Scientist: The binder covers a mostly beta-strand surface, with neighbouring loops, on a bacterial cupin 2 conserved barrel domain-containing protein.

The target: MSAHMSVFAPRTYKKGHRHGPGRAILIPKGEGYSLMWKEGEEKVVVRWQEGSMFVPPNRWFHQHFNVGAEPARYLAIHPPIQLNGYTEKVVNKNDQVEYVDEDPSIRAMFESELGQRGLKTLMPDEVYTDPDFAWR

The starting design, a 90-residue helical minibinder: GDREQVRLNRFLSKAVGRYLKSKNPEPEVEYVVEGFKNFDREVVRRVLRLMIRAHREMIKEMRERGEKEIVRDIRRLLRFAEELLKRLNQ

This is the structural model for those sequences.
């Protein structure tokens, strides 16, 4: 079993993706929500805070959103079995949703959630128009 | 099924929040175990076992990185998950 820790900046979110079974998600620090969905179906919102733990279903898309003013940490545990989506690198492009290809409701919800907290997004505008955008 | 697992994820996320804020954790454990009756017992068992393994692996990783505060917090959550599984099996 392998473990990966991600830290992502306040008021940002990472691309949605799906992978094989067994990823457990732990939130040691932060506040936010995740979207989970089976392709072609409605997205389910799972709200989380420091201490939360959850397991997205096998091969469902999932996407994590930091609506806090501080960096968030999330910890992912993977089985050692190599399947599409178990690595940090997405092998099949259909298993990752690029920002430019997202359902517009994803950005809209994120900005609404931040607005309710008196915060503005820190997502650069070019993530939504530049398919080659890369985080530094 | 998978939708039940997602509903369980929502329930557990709330439950952890309540547990971490509680002065007396025993009523929170009882509340959660009672709530598990609204889910498929085998789905609950599988999720708890996975979360226990995940917490143990994460403790090892965070200790190696010198993250003492995170290790302490994960240990508390590990004990919570272990107690939930123990009570589920009673």
């Amino acid at each position: 079993m392998s473990a990966h820790m991600s830290v992502f900046a306040p008021r940002t979110y990472k691309k949605g993706h799906r992978h094989g079974p067994g990823r457990a998600i732990l939130i040691p620090k932060g506040e936010g929500y995740s979207l989970m969905w089976k392709e072609g179906e409605e997205k389910v919102v799972v709200r989380w805070q420091e201490g939360s733990m959850f397991v997205p279903p096998n091969r469902w898309f999932h996407q994590h959103f930091n609506v806090g003013a501080e960096p968030a940490r999330y910890l992912a545990i993977h089985p050692p079995i190599q399947l599409n989506g178990y690595t940090e690198k997405v092998v099949n492009k259909n298993d990752q949703v690029e920002y430019v290809d997202e359902d517009p409701s994803i950005r809209a919800m994120f900005e609404s959630e931040l607005g309710q907290r008196g915060l503005k997004t820190l997502m650069p505008d070019e993530v939504y128009t530049d398919p080659d955008f890369a985080w530094r | 099924g998978d939708r039940e697992q997602v509903r369980l994820n929502r329930f557990l996320s709330k439950a952890v929040g309540r547990y971490l804020k509680s002065k007396n954790p025993e009523p929170e454990v009882e509340y959660v175990v009672e709530g598990f009756k609204n889910f498929d017992r085998e789905v609950v068992r599988r999720v708890l076992r996975l979360m226990i393994r995940a917490h143990r692996e994460m403790i090892k990783e965070m200790r190696e990185r010198g993250e003492k505060e995170i290790v302490r917090d994960i240990r508390r959550l590990l004990r919570f998950a272990e107690e939930l599984l123990k009570r589920l099996n009673q």

Colleague: Its first helix lies along the target's Val44 to Trp60 stretch, while the third and fourth cover Leu26, Met53, Ile77 and their surroundings. Every structure here is a prediction, and the binding outcomes are computed from those structures, not measured.

Scientist: What comes of the binder mutations Leu12→Asn and Leu50→Tyr?

Colleague: Predicted binding is weaker, with no reliable placement on the target. Leu12 has no steady target contact, while Leu50 rests against the target's Ala24. Asparagine might destabilise the first helix, or tyrosine crowd the interface.

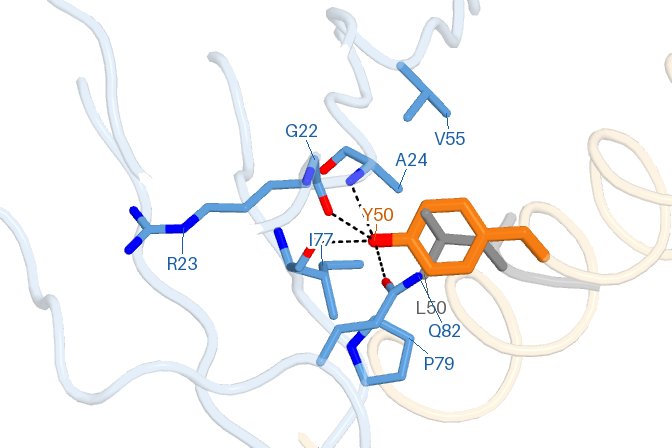
Binder Leu50→Tyr near target Ala24, Val55 and Ile77, with the old side chain gray, the new one orange and target residues blue. The close-ups each come from a single predicted structure, whose polar contacts are dashed; some don't hold up in repeat predictions, and the text doesn't count them.

Scientist: And Arg10→Tyr with Val16→Leu, in the first helix?

Colleague: That design is predicted to bind worse, and its position is uncertain. Arg10 hydrogen-bonds to the backbone of the target's Val45, and Val16 sits against its Gly51 and Ser52. Either replacement could disturb that fit.

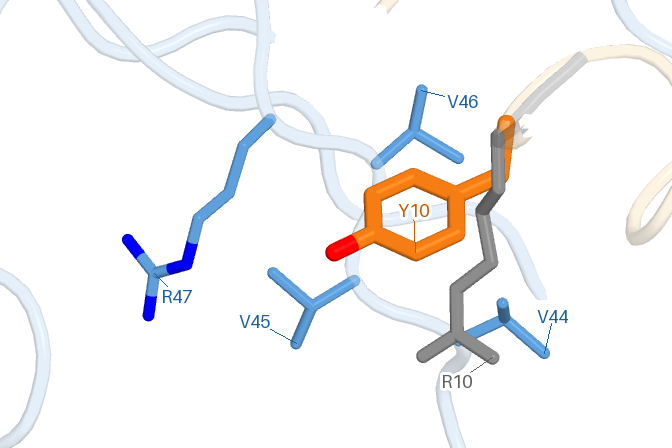
Binder Arg10→Tyr beside target Val44, Val45 and Val46.

Scientist: What about Asp2→Glu alone?

Colleague: It gives weaker predicted binding and no dependable pose. Asp2 lies against the target's Pro57 and Trp60, hydrogen-bonding to the latter. Glutamate keeps the charge but adds a carbon, so reach may matter here.

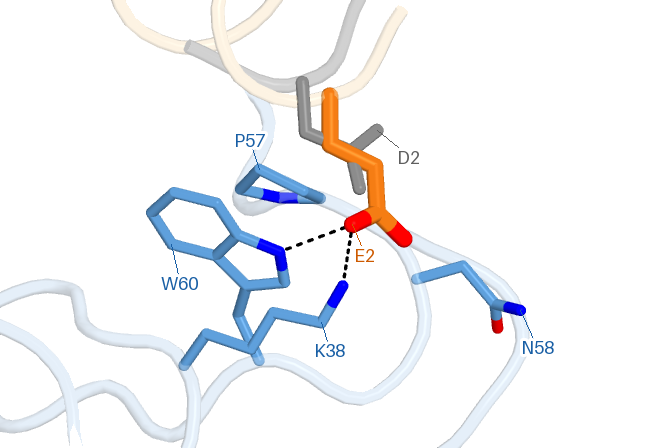
Binder Asp2→Glu near target Pro57 and Trp60.

Scientist: Suppose Asp2→Glu comes with Ala54→Ser and His55→Phe?

Colleague: Predicted binding is again weaker, and the placement unclear. In the third helix, Ala54 meets the target's Ile77, and His55 its Leu26 and Met53. Since Glu2 alone is unfavorable, we learn little about the other two.

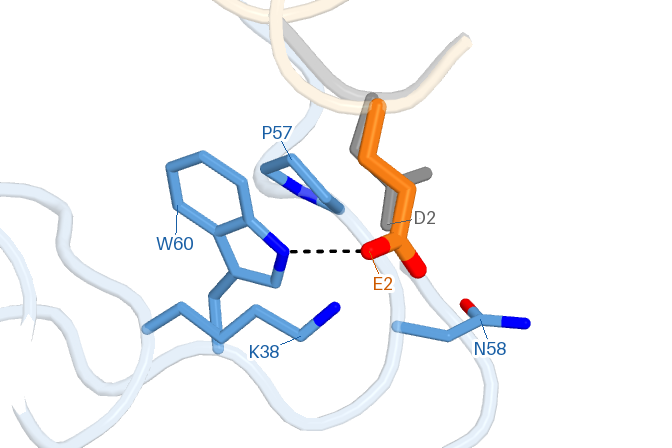
Binder Asp2→Glu with target Lys38, Pro57, Asn58 and Trp60.

Scientist: How do Val16→Phe and Asp73→Leu fare?

Colleague: The pair is predicted to bind far better and becomes the incumbent, our best design so far. Asp73, in the fourth helix, sits near the target's Glu50, another negative charge. Leucine removes that repulsion and packs against the glutamate. Phe16 only grazes the target's Gly51, Ser52 and Met53, so charge relief is the likelier explanation, though neither mutation is tested alone.

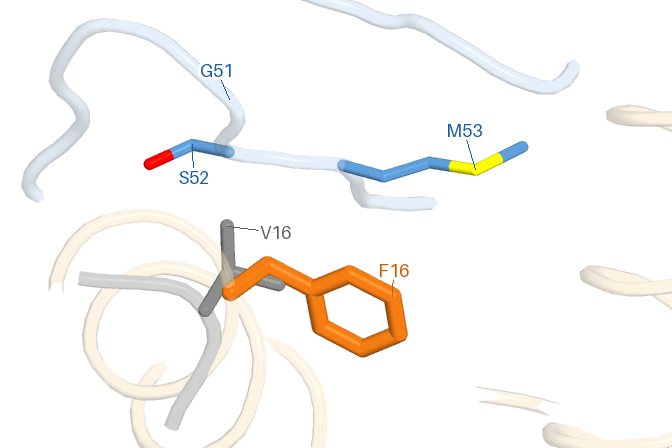
Binder Val16→Phe beside target Gly51, Ser52 and Met53.

Scientist: Then Arg3→His, Ser13→Tyr and Lys21→Leu?

Colleague: Predicted binding is much weaker, without a credible pose. Arg3 forms a salt bridge with the target's Glu41, and Ser13 hydrogen-bonds to its Ser52 and the backbone of its Arg47. Histidine probably cannot keep that bridge, and tyrosine may not fit serine's space. Lys21 only brushes the target's Gln49.

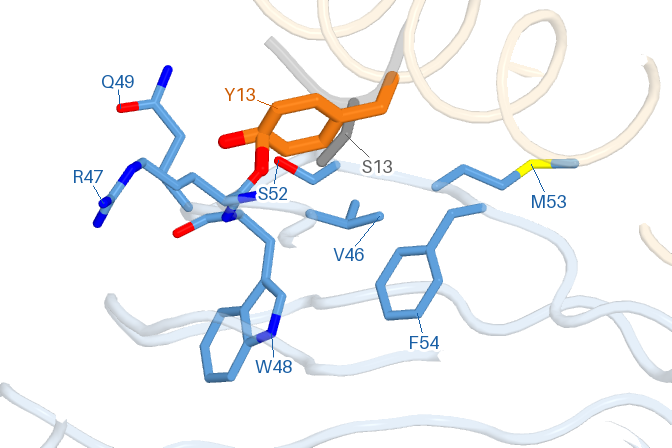
Binder Ser13→Tyr among target Arg47, Ser52 and Phe54.

Scientist: What does Val6→Ala do?

Colleague: It is predicted to bind better and takes over as incumbent. Valine touches the target's Val44, Pro57 and Trp60; alanine keeps Val44 and Trp60. The binder's Asp2 loses its hydrogen bond, but Arg3 gains one to the backbone of the target's Glu42, and Asn9 reaches its Met36. A smaller, helix-favoring residue may let the helix settle more comfortably.

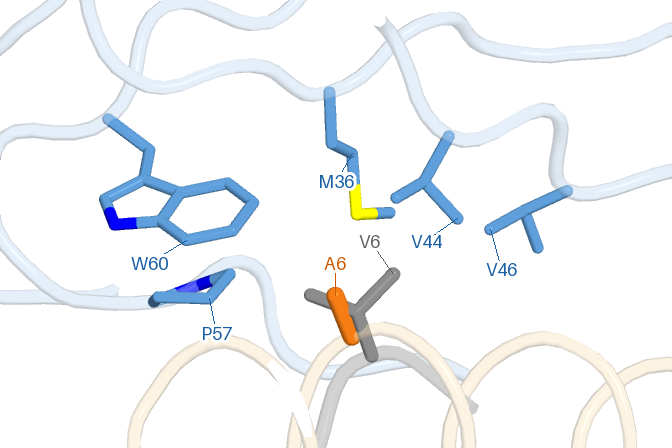
Binder Val6→Ala facing target Val44, Pro57 and Trp60.

Scientist: How about Asp2→Ile with Ala54→Trp?

Colleague: Far weaker predicted binding results. Tryptophan fills in against the target's Ala24, Met53, Val55 and Pro79, where alanine makes only light contact. But Ile2 scarcely reaches the target's Trp60, and the binder's Arg3 loses its salt bridge, hydrogen bond and packing. Either mutation might dislodge the start of the first helix.

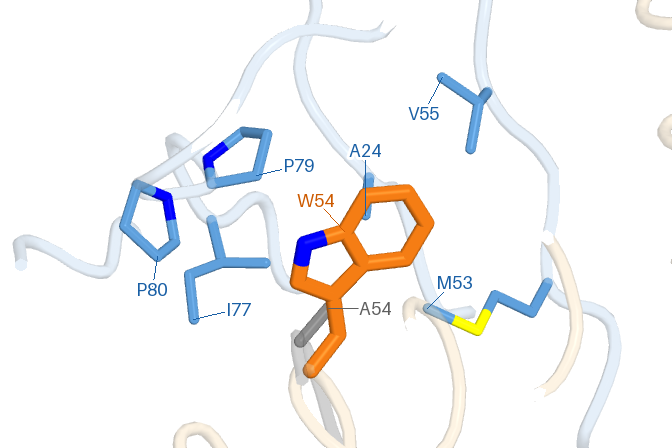
Binder Ala54→Trp among target Ala24, Met53, Val55 and Pro79.

Scientist: And Arg10→Ala with Glu57→Met?

Colleague: Predicted binding is stronger, making this the incumbent. Arg10 by now only skims the target, whereas alanine nestles against its Val46. Met57 keeps glutamate's contacts with the target's Met1 and Ile77 and adds Pro79 and Pro80. Both changes plausibly suit these nonpolar patches, so the credit cannot be divided.

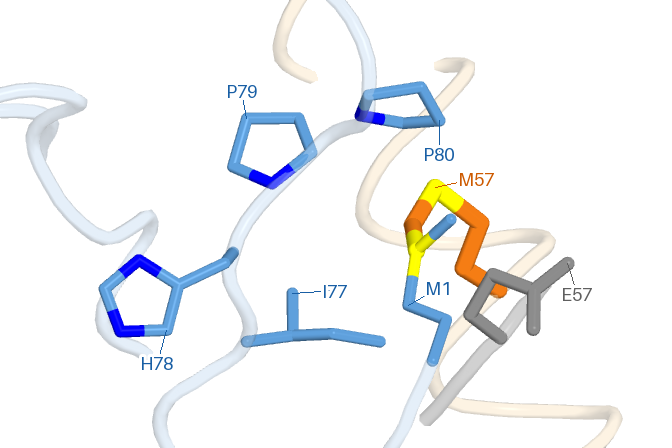
Binder Glu57→Met near target Met1, Ile77, Pro79 and Pro80.

Scientist: What happens with Leu50→Val and Ala54→Ser?

Colleague: Predicted binding is about the same, so the incumbent stays. Valine keeps leucine's contact with the target's Val55 and swaps Pro79 for Leu83. Serine leans on the target's Ile77, while some packing elsewhere disappears. These modest changes may simply balance out.

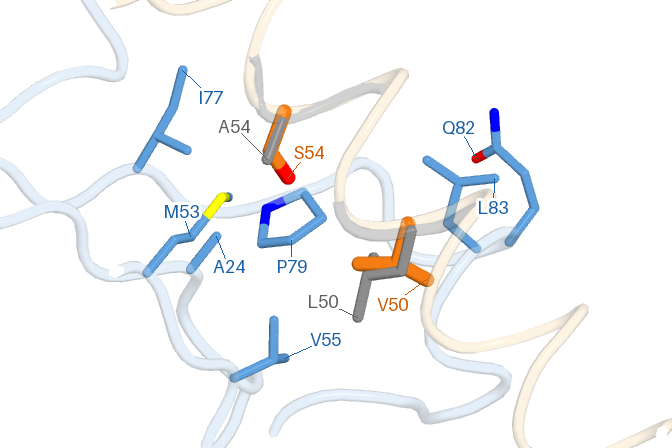
Binder Leu50→Val and Ala54→Ser near target Val55, Ile77, Pro79 and Leu83.

Scientist: Ser13→Leu with Leu20→His?

Colleague: This one is predicted to bind much worse and finds no convincing position. Leucine lacks the hydroxyl that Ser13 offers the target's Arg47 backbone and Ser52, while histidine replaces a leucine resting on its Glu50. Both bulky replacements of Ser13 accompany large losses, suggesting a tight polar site, though neither comes alone.

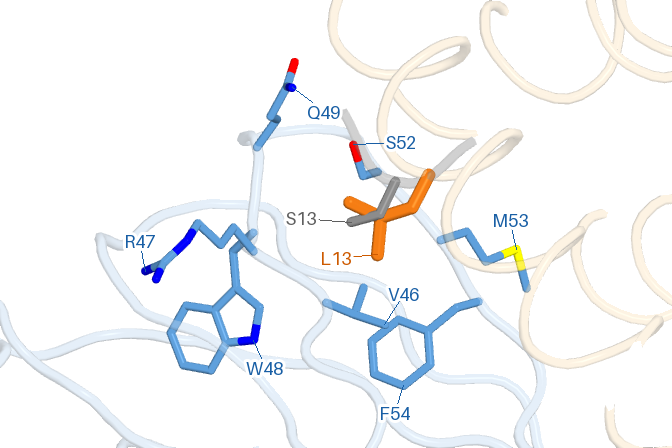
Binder Ser13→Leu beside target Arg47, Ser52 and Phe54.

Scientist: What does the round with Met57→Arg and Leu73→Asn show?

Colleague: Predicted binding is far weaker. Arginine hydrogen-bonds to the backbone of the target's Met1 and touches Ala3 and Ile77, but gives up Pro79 and Pro80. Asn73 hydrogen-bonds to the target's Glu50, which leucine by now only grazes. Polar groups must shed water to form such bonds, which may not repay the lost nonpolar cover.

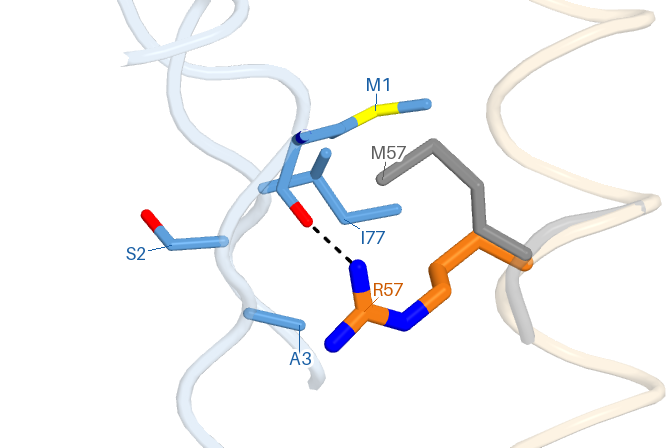
Binder Met57→Arg near target Met1, Ala3 and Ile77, with the old binder laid onto the new pose.

Scientist: And Asn9→Pro with Ile74→Phe?

Colleague: They are predicted to bind far worse, leaving the pose unresolved. Asn9 hydrogen-bonds to the backbone of the target's Val55 and touches its Met36, Val46 and Phe54. Proline cannot donate that bond and tends to kink helices. Ile74 lightly meets the target's Leu26 and Leu75, where phenylalanine might also crowd.

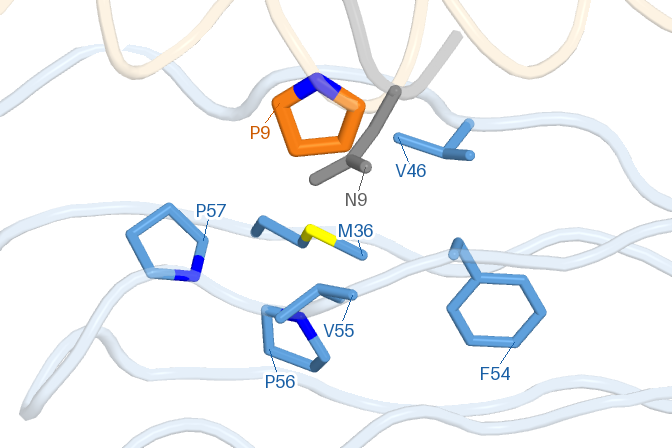
Binder Asn9→Pro near target Met36, Val46, Phe54 and Val55.

Scientist: What of Val47→Ile and Glu61→Trp?

Colleague: Predicted binding is essentially unchanged, and the incumbent remains. Neither residue at binder position 47 steadily touches the target. Glu61 meets the target's Ser2 and Ala3; tryptophan spreads over Ala3, His4, Met5 and Leu75. The binder's Arg65 and Ile70 lose contacts there, perhaps cancelling the gain.

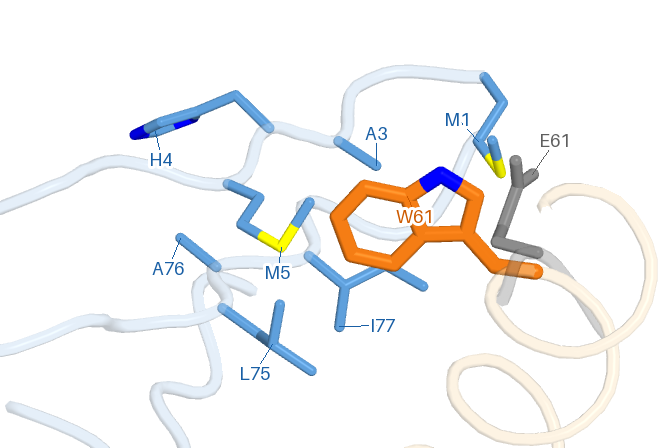
Binder Glu61→Trp beside target Ala3, His4, Met5 and Leu75.

Scientist: How do Arg3→Ile, Phe16→Leu and Met51→Thr turn out?

Colleague: Much weaker binding is predicted. Ile3 still touches the target's Trp60 but forfeits the Glu41 salt bridge and the Glu42 backbone bond. Leu16 lies against the target's Ser52 and Met53, and Thr51 keeps methionine's contact with Met53. Losing arginine is the clearest suspect, though it is not isolated.

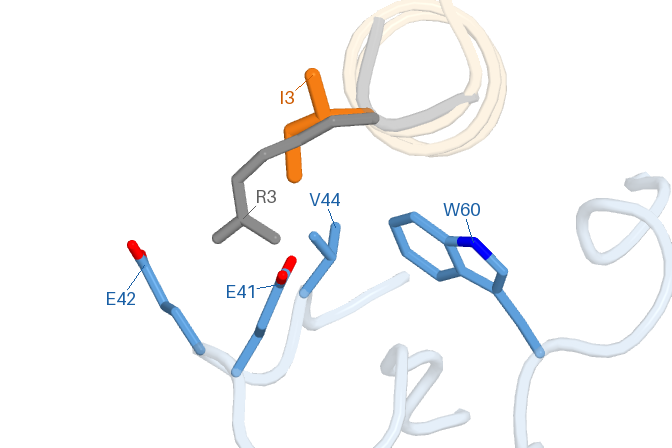
Binder Arg3→Ile near target Glu41, Glu42 and Trp60.

Scientist: And Asn9→Ser, Ala54→Ser and His55→Phe?

Colleague: The trio is predicted to bind better and becomes the incumbent. Ser9 touches less than asparagine but retains the target's Phe54 and the Val55 backbone bond. Ser54 makes only light contact, like alanine. Phe55 replaces histidine against the target's Met53, which the binder's Phe16 now also packs against. Aromatic cover for that methionine may help, but the contacts single out no one mutation.

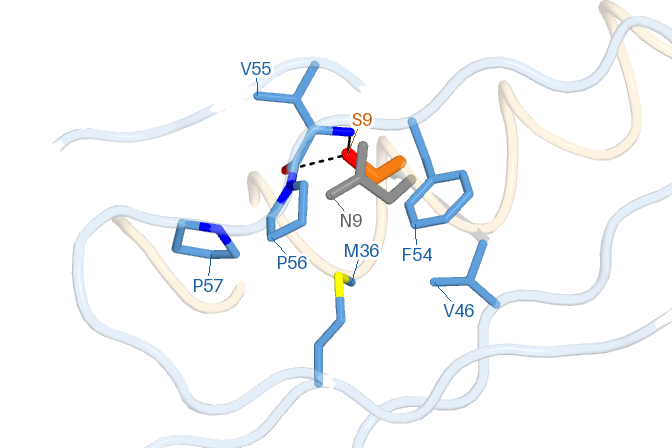
Binder Asn9→Ser beside target Phe54 and Val55.

Scientist: Which design is best overall?

Colleague: That one, predicted to bind far better than the start. It carries Val6→Ala, Asn9→Ser, Arg10→Ala, Val16→Phe, Ala54→Ser, His55→Phe, Glu57→Met and Asp73→Leu.

Its sequence: GDREQARLSAFLSKAFGRYLKSKNPEPEVEYVVEGFKNFDREVVRRVLRLMIRSFRMMIKEMRERGEKEIVRLIRRLLRFAEELLKRLNQ

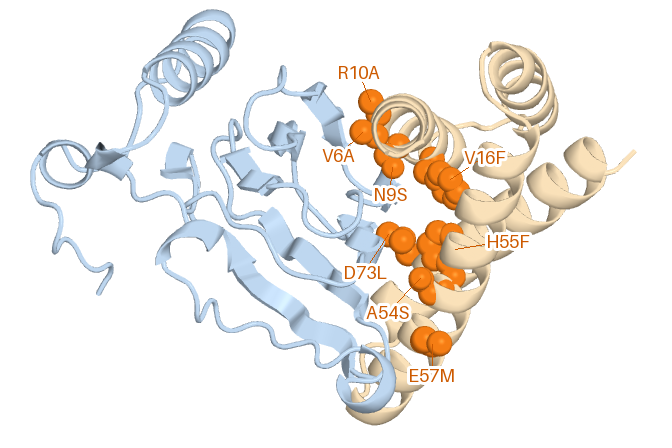
The final complex, with the target pale blue, the binder pale orange and side chains that differ from the start as orange spheres.

Scientist: So what does this target want from a binder?

Colleague: Along the first helix, the predictions favor Asp2 by the target's Trp60, Arg3 paired with its Glu41, and small residues at 6 and 10 against its Val44 and Val46. Positions 9 and 13 suit compact polar side chains that hydrogen-bond to the target's backbone.

Elsewhere they favor nonpolar cover: the binder's Phe16, Met51 and Phe55 around the target's Met53, Met57 and Met58 on its Ile77, and Leu73 by its Leu26.

They disfavor lengthening Asp2, and probably also replacing Arg3, proline at 9, bulk at 13 or 54, charge at 57 and an acid at 73 near the target's Glu50. Those latter lessons are tentative, because the mutations come in groups.